Substitutions in a minibinder against a Streptomyces ATP-binding protein

Target, an ATP-binding protein from Streptomyces (possibly a single domain of it): MTLTSPDAGTQRLCRSWLLTARREDLAHFRRLASLSMREWRQPPHVTEVVLHGVTELLSNVARHVADPRCTLELCHLGEAVLVTVHDRSSALPKITLPDWTAEEGRGLWLLREMADDLGYALTEDGKQVWVRVGSAASEPV

Starting minibinder, 65 residues: MEELLKLLKKKLPPEEMEKRLVKIMKGMTKGEIKSVFLRFGKSATASQKENFWIFKKLYKRFMAQ

Structure prediction before any mutation:
Amino acid sequence: MTLTSPDAGTQRLCRSWLLTARREDLAHFRRLASLSMREWRQPPHVTEVVLHGVTELLSNVARHVADPRCTLELCHLGEAVLVTVHDRSSALPKITLPDWTAEEGRGLWLLREMADDLGYALTEDGKQVWVRVGSAASEPV
Amino acid sequence: MEELLKLLKKKLPPEEMEKRLVKIMKGMTKGEIKSVFLRFGKSATASQKENFWIFKKLYKRFMAQ
């Protein structure tokens, strides 16, 4: 991880990991993301959504991408946290409506409902999938 | 937050559920509401899906304020 402490011009703090996405390792990367969120002093409700995002994006690689090597990146963007996974498949993620009889399959849908943005883009070597979670969260209703 | 989550797990007529949810949510921050929405969204069962849709409607309304 590289942090800068410039005069006031830098609003971007990033961490990234090269990894193989496996179900048994998701808890490890969720823990690393949690440490990053704590370092960035993010509130619990933002942290919960970011950790859900890390889990869901990596789980989709583990389940659906033949070559599960990928990059997980977390960036603090001032008023938001951006979670990005770059994998080696051009197959686009599927966001299905909730099937309440199944325990899986609604994670990306729920993430999209809660995030500021969820999107994807094809890259030369595969695709990127990202979620942006707003961090301004103490306002009264 | 636990009060809202406990309510969401009950079986009540939809109008009564909505009224009670609104009353509790007015005393919460957006962050607290978001936390419950994530937690209930992940845990809701088939028997609770109507409560989830009521809550989602209210969630979107409260987040837009």

The site is largely helical. The binder's third helix lies against target Glu48, Val49, His52, Leu110 and Met114, and its backbone hydrogen-bonds to target Arg106 around the turn into the fourth helix. That helix meets target Pro98 and Trp100, in a loop, and continues past Trp109 and Glu113. All structures, and all verdicts on whether binding strengthens, weakens or holds, come from computation rather than measurement. Each variant is made from and compared with the baseline, the best design up to that point. Substitutions always refer to the binder.

1. With K34R and W53E, predicted affinity falls. Lys34, in the third helix, only grazes target His45 and Met114, whereas arginine rests on His45 and Val49 and hydrogen-bonds to the Met114 backbone. In the fourth helix, Trp53 covers target Pro98, Trp100 and Trp109, but glutamate makes no lasting contact. Binder Leu38 and Lys56 also lose some packing. Uncovering the target's rings probably outweighs the gains at position 34, although the two substitutions are not separated.

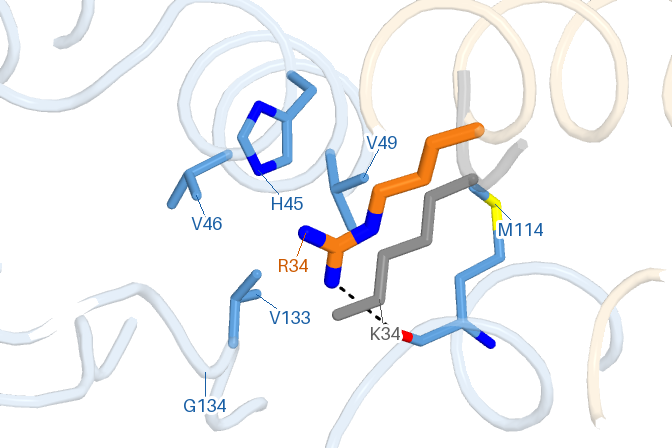
K34R beside target His45, Val49 and Met114, with the old side chain in gray, the new one in orange and target residues in blue. In every panel, a dashed line is a polar contact in that particular model; the text goes by what most predictions agree on, which may be fewer bonds.

2. K49Q leaves predicted affinity about the same, and the baseline stands. Lysine and glutamine at this fourth-helix position both lie against target Trp100. The contact seems to depend on the methylene groups they share more than on a positive charge.

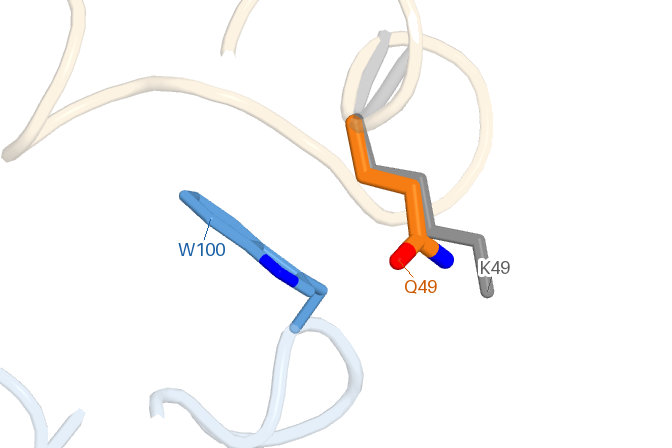
K49Q and target Trp100.

3. A44V is disfavored by the calculation. In the binder's connecting loop, valine keeps alanine's contact with target Trp100 and its backbone hydrogen bond to Arg106. The backbone of binder Lys42 gains a bond to Arg106, but binder Trp53 loses touch with target Pro98. A β-branched side chain may fit this turn less well and shift the following helix.

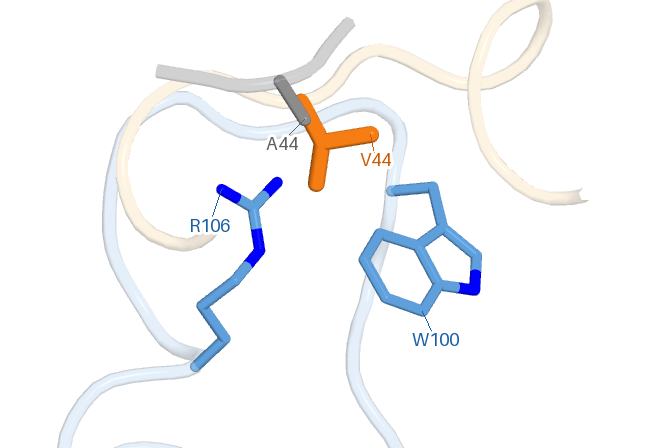
A44V with target Trp100 and Arg106.

4. Together, A46V and F52Y make predicted affinity fall sharply. In the baseline's fourth helix, Ala46 touches target Trp100, and Phe52 contacts both Trp100 and Trp109. The variant cannot be placed reliably on the target, so its contacts are unknown. Extra bulk at 46 or a hydroxyl in the nonpolar surroundings of 52 could each be responsible.

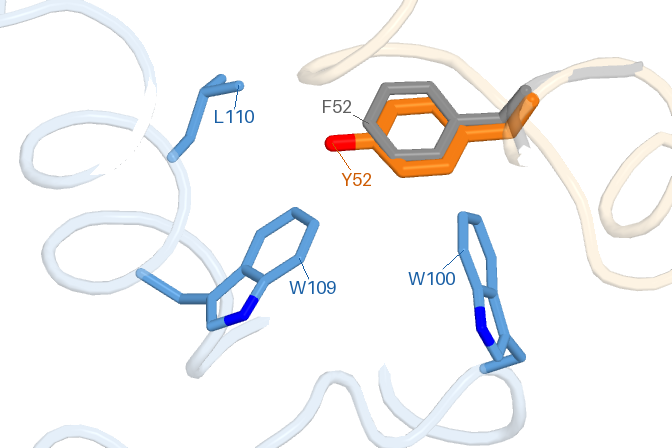
F52Y near target Trp100, Trp109 and Leu110.

5. The variant carrying F37W and F62W ranks far lower. Trp37, in the third helix, keeps phenylalanine's contacts with target Leu110 and Met114 and reaches Trp109, while Trp62, near the binder's C-terminus, loses phenylalanine's contact with target Val141. Elsewhere, binder Phe52 gains target Pro98 and the Lys42 backbone bonds to Arg106, but binder Ala46 and Trp53 come away from Trp100, and Lys56 no longer lies against Glu113. The larger rings appear to disturb how the fourth helix sits.

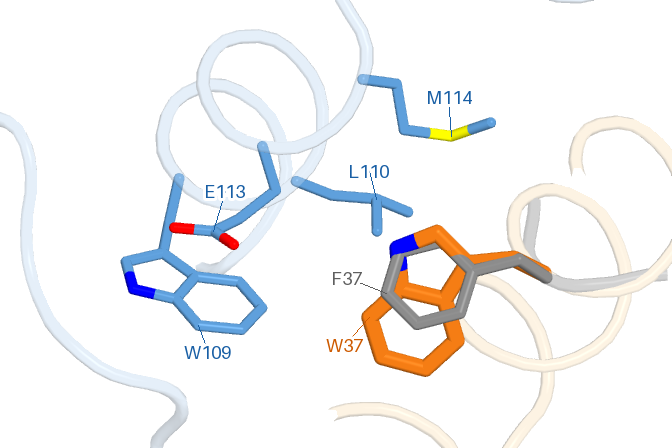
F37W among target Trp109, Leu110, Glu113 and Met114.

6. A44Q with F62E is predicted to impair binding severely. No dependable model of the complex results. Ala44 sits against target Trp100 while its backbone bonds to Arg106, and Phe62 offers a nonpolar face to target Val141. Glutamine may crowd the turn, as valine seems to, and glutamate is a poor partner for valine, but their shares of the loss are unknown.

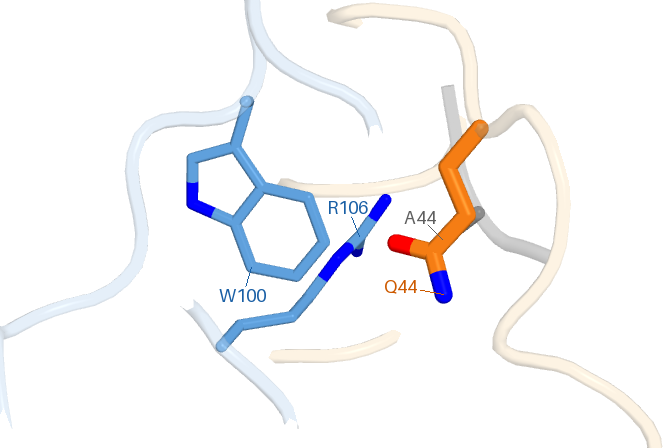
A44Q with target Trp100 and Arg106, the variant overlaid on the earlier design's pose.

7. Predicted affinity decreases steeply with G31S and L38M, both in the third helix. Gly31 only brushes target His45, whereas Leu38 nests among target Glu48, Val49, His52, Leu110 and Met114. The variant's position on the target is uncertain. Flexible methionine may fill that hollow less well than branched leucine, or serine may intrude where glycine leaves room.

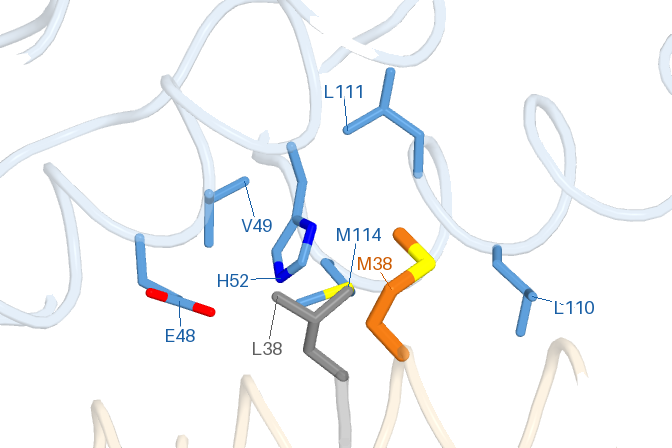
L38M amid target Glu48, Val49, His52, Leu110 and Met114.

8. K34W alone is strongly disfavored by the calculation. Lysine makes only glancing contact with target His45 and Met114, yet tryptophan leaves the binder without a credible placement. Since the model accommodates arginine here in variant 1, the likely obstacle is the breadth and rigidity of the indole rather than its length.

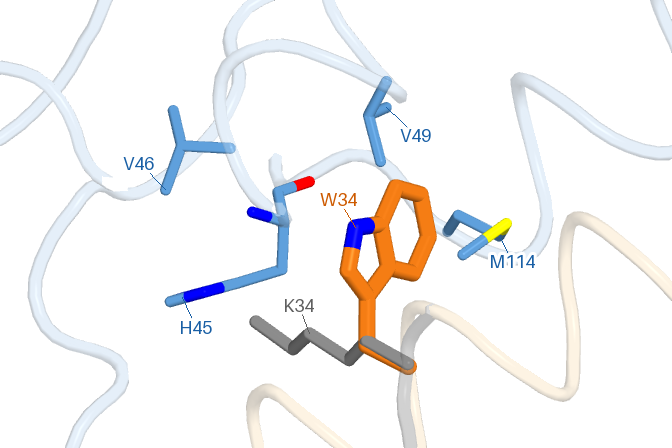
K34W near target His45, Val49 and Met114, the variant superimposed on the earlier design's pose.

9. Combining Y59D and K60W ranks the design much lower. Late in the fourth helix, Tyr59 lightly touches target Glu113 and Met114, and Lys60 forms a salt bridge with Glu113 and a hydrogen bond to its backbone. The variant yields no trustworthy binding geometry. Removing a positive charge and adding a negative one near the target's glutamate is plausibly costly, as is losing the tyrosine ring.

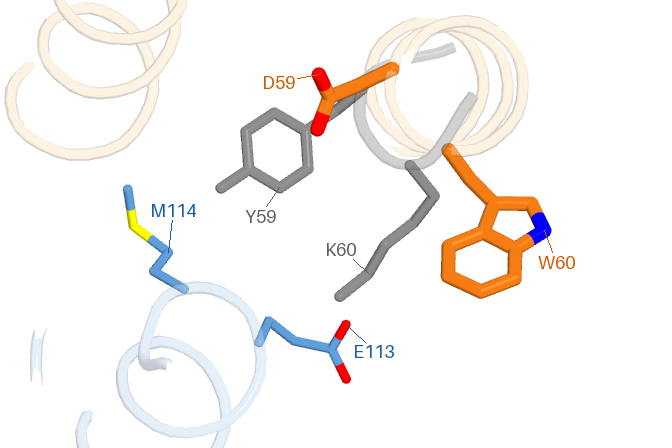
Y59D and K60W with target Glu113 and Met114, the variant overlaid on the earlier design's pose.

10. With Y59L by itself, predicted affinity falls a long way. The complex again cannot be modelled with confidence, and tyrosine's marginal contacts with target Glu113 and Met114 do not explain so large an effect. Its ring may support the binder's own fold. Losing it could also account for variant 9 without any appeal to charge.

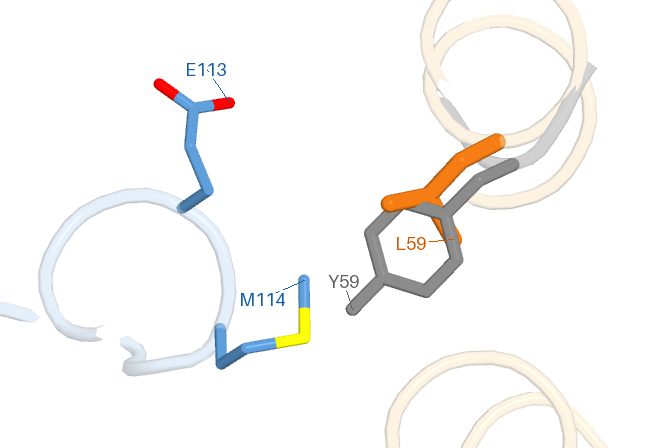
Y59L beside target Glu113 and Met114.

11. K60Q ranks about level with the baseline and is not retained. Glutamine replaces lysine's salt bridge and backbone contact with a hydrogen bond to target Glu113. A neutral donor appears sufficient at this position.

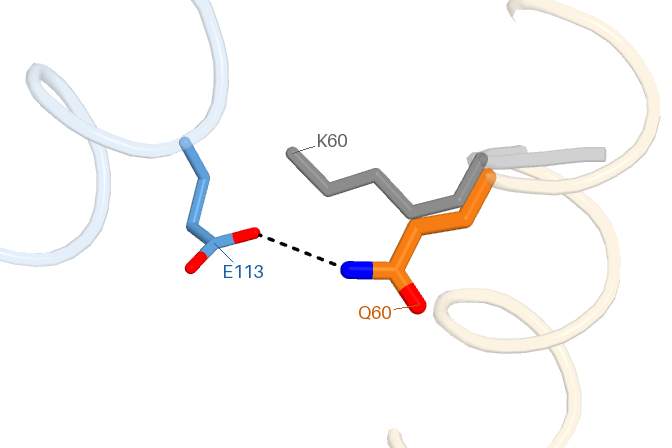
K60Q and target Glu113.

12. For K42D, predicted affinity decreases greatly. Lys42, at the end of the third helix, lays its long chain against target His52, while the aspartate variant finds no well-defined position on the target. Aspartate is probably too short and polar to replace that packing, and it adds negative charge on the same face as target Glu48.

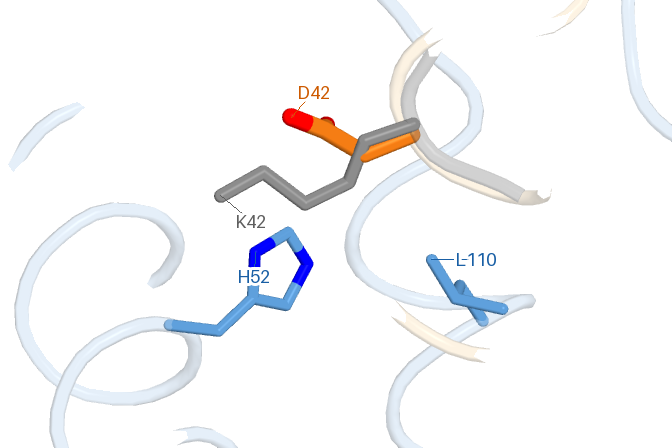
K42D near target His52 and Leu110.

13. With K34M and S35I, predicted affinity rises. Methionine turns lysine's glancing contacts into packing against target His45 and Ala137. Isoleucine gives up serine's hydrogen bond to target Glu48 and settles against Pro44 and His45. This edge of the site seems to reward moderately sized nonpolar side chains, although this variant cannot apportion the gain. Both substitutions enter the baseline.

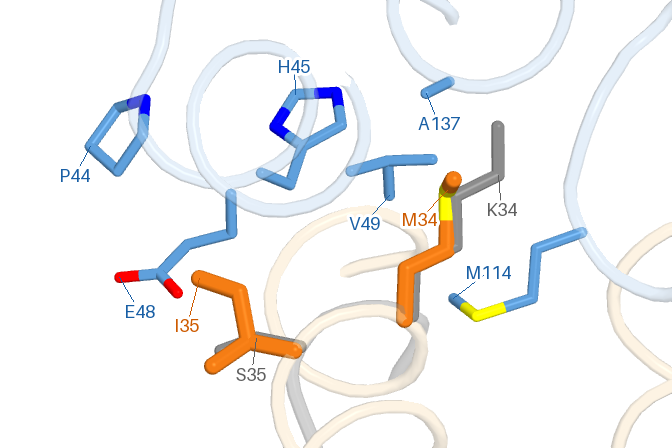
K34M and S35I with target Pro44, His45, Glu48, Val49, Met114 and Ala137.

14. L38A together with F52Y is predicted to impair binding heavily. The model offers no reliable arrangement of the two chains. Alanine cannot span the surface that Leu38 covers, from target Glu48 and His52 to Met114, and tyrosine adds a polar group where Phe52 meets target Trp100 and Trp109. Each position now appears in two strongly disfavored variants, but neither is changed alone.

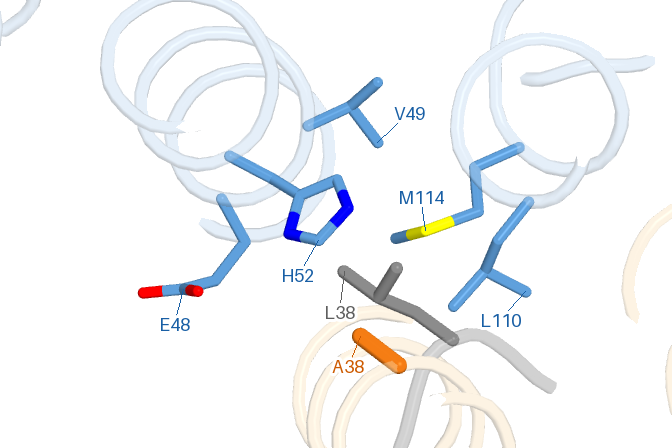
L38A among target Glu48, Val49, His52, Leu110 and Met114.

15. M34K with K56Y leaves predicted affinity essentially unchanged, so the baseline is kept. The restored lysine contacts target His45 and Met114, where methionine contacts His45 and Ala137. In the fourth helix, Tyr56 lies against target Trp109 and Glu113 as lysine does, exchanging the salt bridge for a hydrogen bond, and binder Lys60 loses its bond to the Glu113 backbone. The substitutions could be individually neutral or could offset one another.

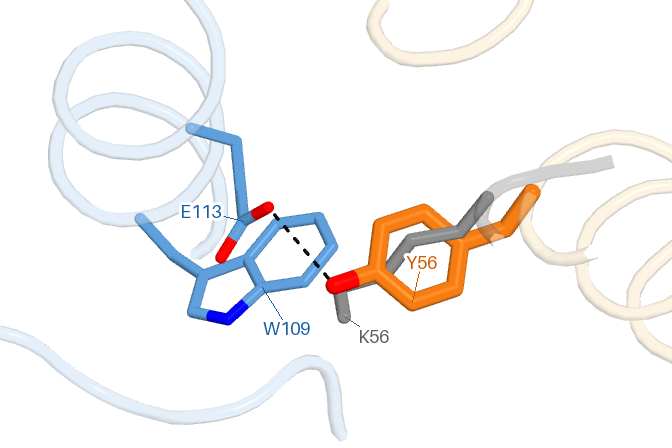
K56Y with target Trp109 and Glu113.

16. The calculation neither favors nor disfavors K42M with R61E, and they are not adopted. Methionine keeps lysine's contact with target His52 and extends to Arg106, Gly107 and Leu110, without evident benefit. Position 61 has no persistent target contact as either residue. Set beside K42D, this suggests that position 42 needs a long, partly nonpolar chain more than a positive charge.

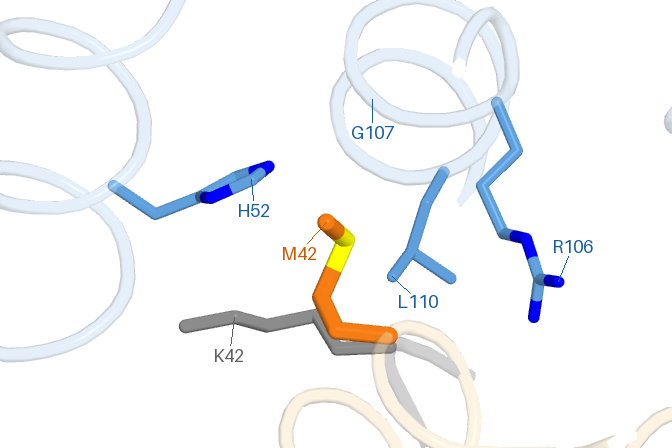
K42M with target His52, Arg106, Gly107 and Leu110.

17. When K56Y is made alone, predicted affinity increases. Tyrosine again contacts target Trp109 and Glu113 and hydrogen-bonds to the glutamate. Its ring probably complements tryptophan better than lysine's flexible chain does, enough to offset the lost salt bridge, the lost bond from binder Lys60 to the Glu113 backbone, and the loss of binder Leu38's contact with target Leu110. This variant differs from variant 15 only at position 34, which indicates that methionine is preferred to lysine there. It becomes the baseline.

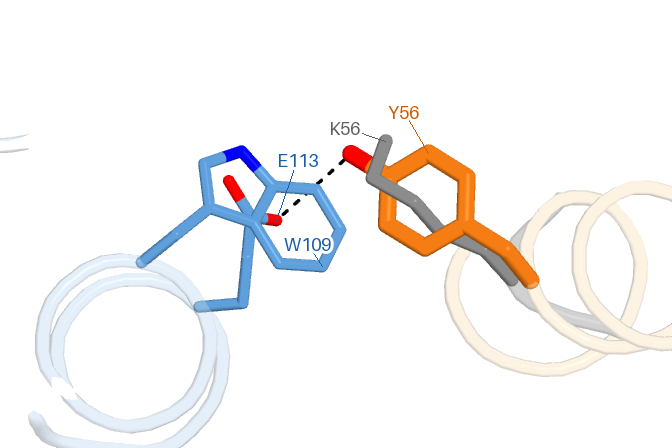
K56Y beside target Trp109 and Glu113.

18. I35F ranks lower. Phenylalanine lies against target Glu48 instead of Pro44 and His45. Binder Met34 also loses His45, and the baseline's salt bridge between binder Arg39 and target Glu48 disappears. The ring seems too large for isoleucine's place and displaces useful neighboring contacts.

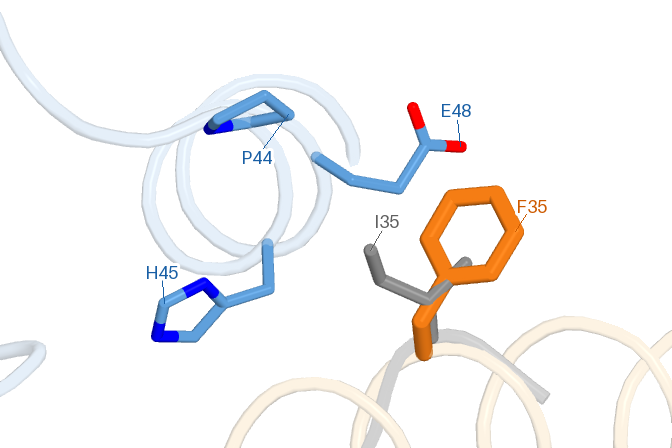
I35F with target Pro44, His45 and Glu48.

The best design overall is variant 17, which carries K34M, S35I and K56Y, ranks far higher than the starting binder and has a confidently predicted interface.

Its sequence: MEELLKLLKKKLPPEEMEKRLVKIMKGMTKGEIMIVFLRFGKSATASQKENFWIFYKLYKRFMAQ

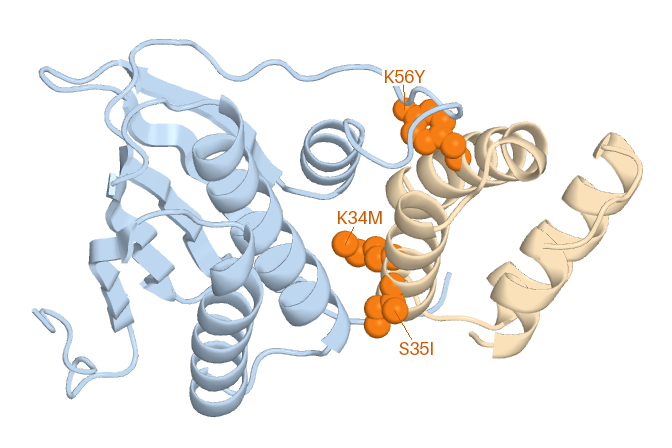
The whole final complex, with the target in pale blue, the binder in pale orange and side chains that differ from the start as orange spheres.

The predictions favor a mostly nonpolar third helix with side chains of closely matched size. Binder Met34 and Ile35 cover target Pro44, His45 and Met114, Phe37 meets Leu110 and Met114, and Leu38 lies among Glu48, His52 and Met114. Binder Arg39 pairs with target Glu48. Position 42 suits a long chain against target His52, and lysine serves despite the like charge of nearby target Arg30. A compact turn, with Gly41 and Ala44, presents its backbone to target Arg106.

On the fourth helix, the predictions favor aromatic residues against the target's tryptophans: Phe52 and Trp53 at Trp100 and Trp109, and Tyr56 at Trp109, with its hydroxyl available to Glu113. Binder Ala46 and Lys49 also flank target Trp100. Glutamine can stand in at 49 or 60, while Tyr59 is best retained despite its slight contact.

The calculation argues against tryptophan at 34, phenylalanine at 35, aspartate at 42, valine at 44 and leucine at 59. Replacing Gly31, Phe37, Leu38, Ala46, Phe52, Trp53 or Phe62 is also disfavored, though that evidence comes only from paired substitutions.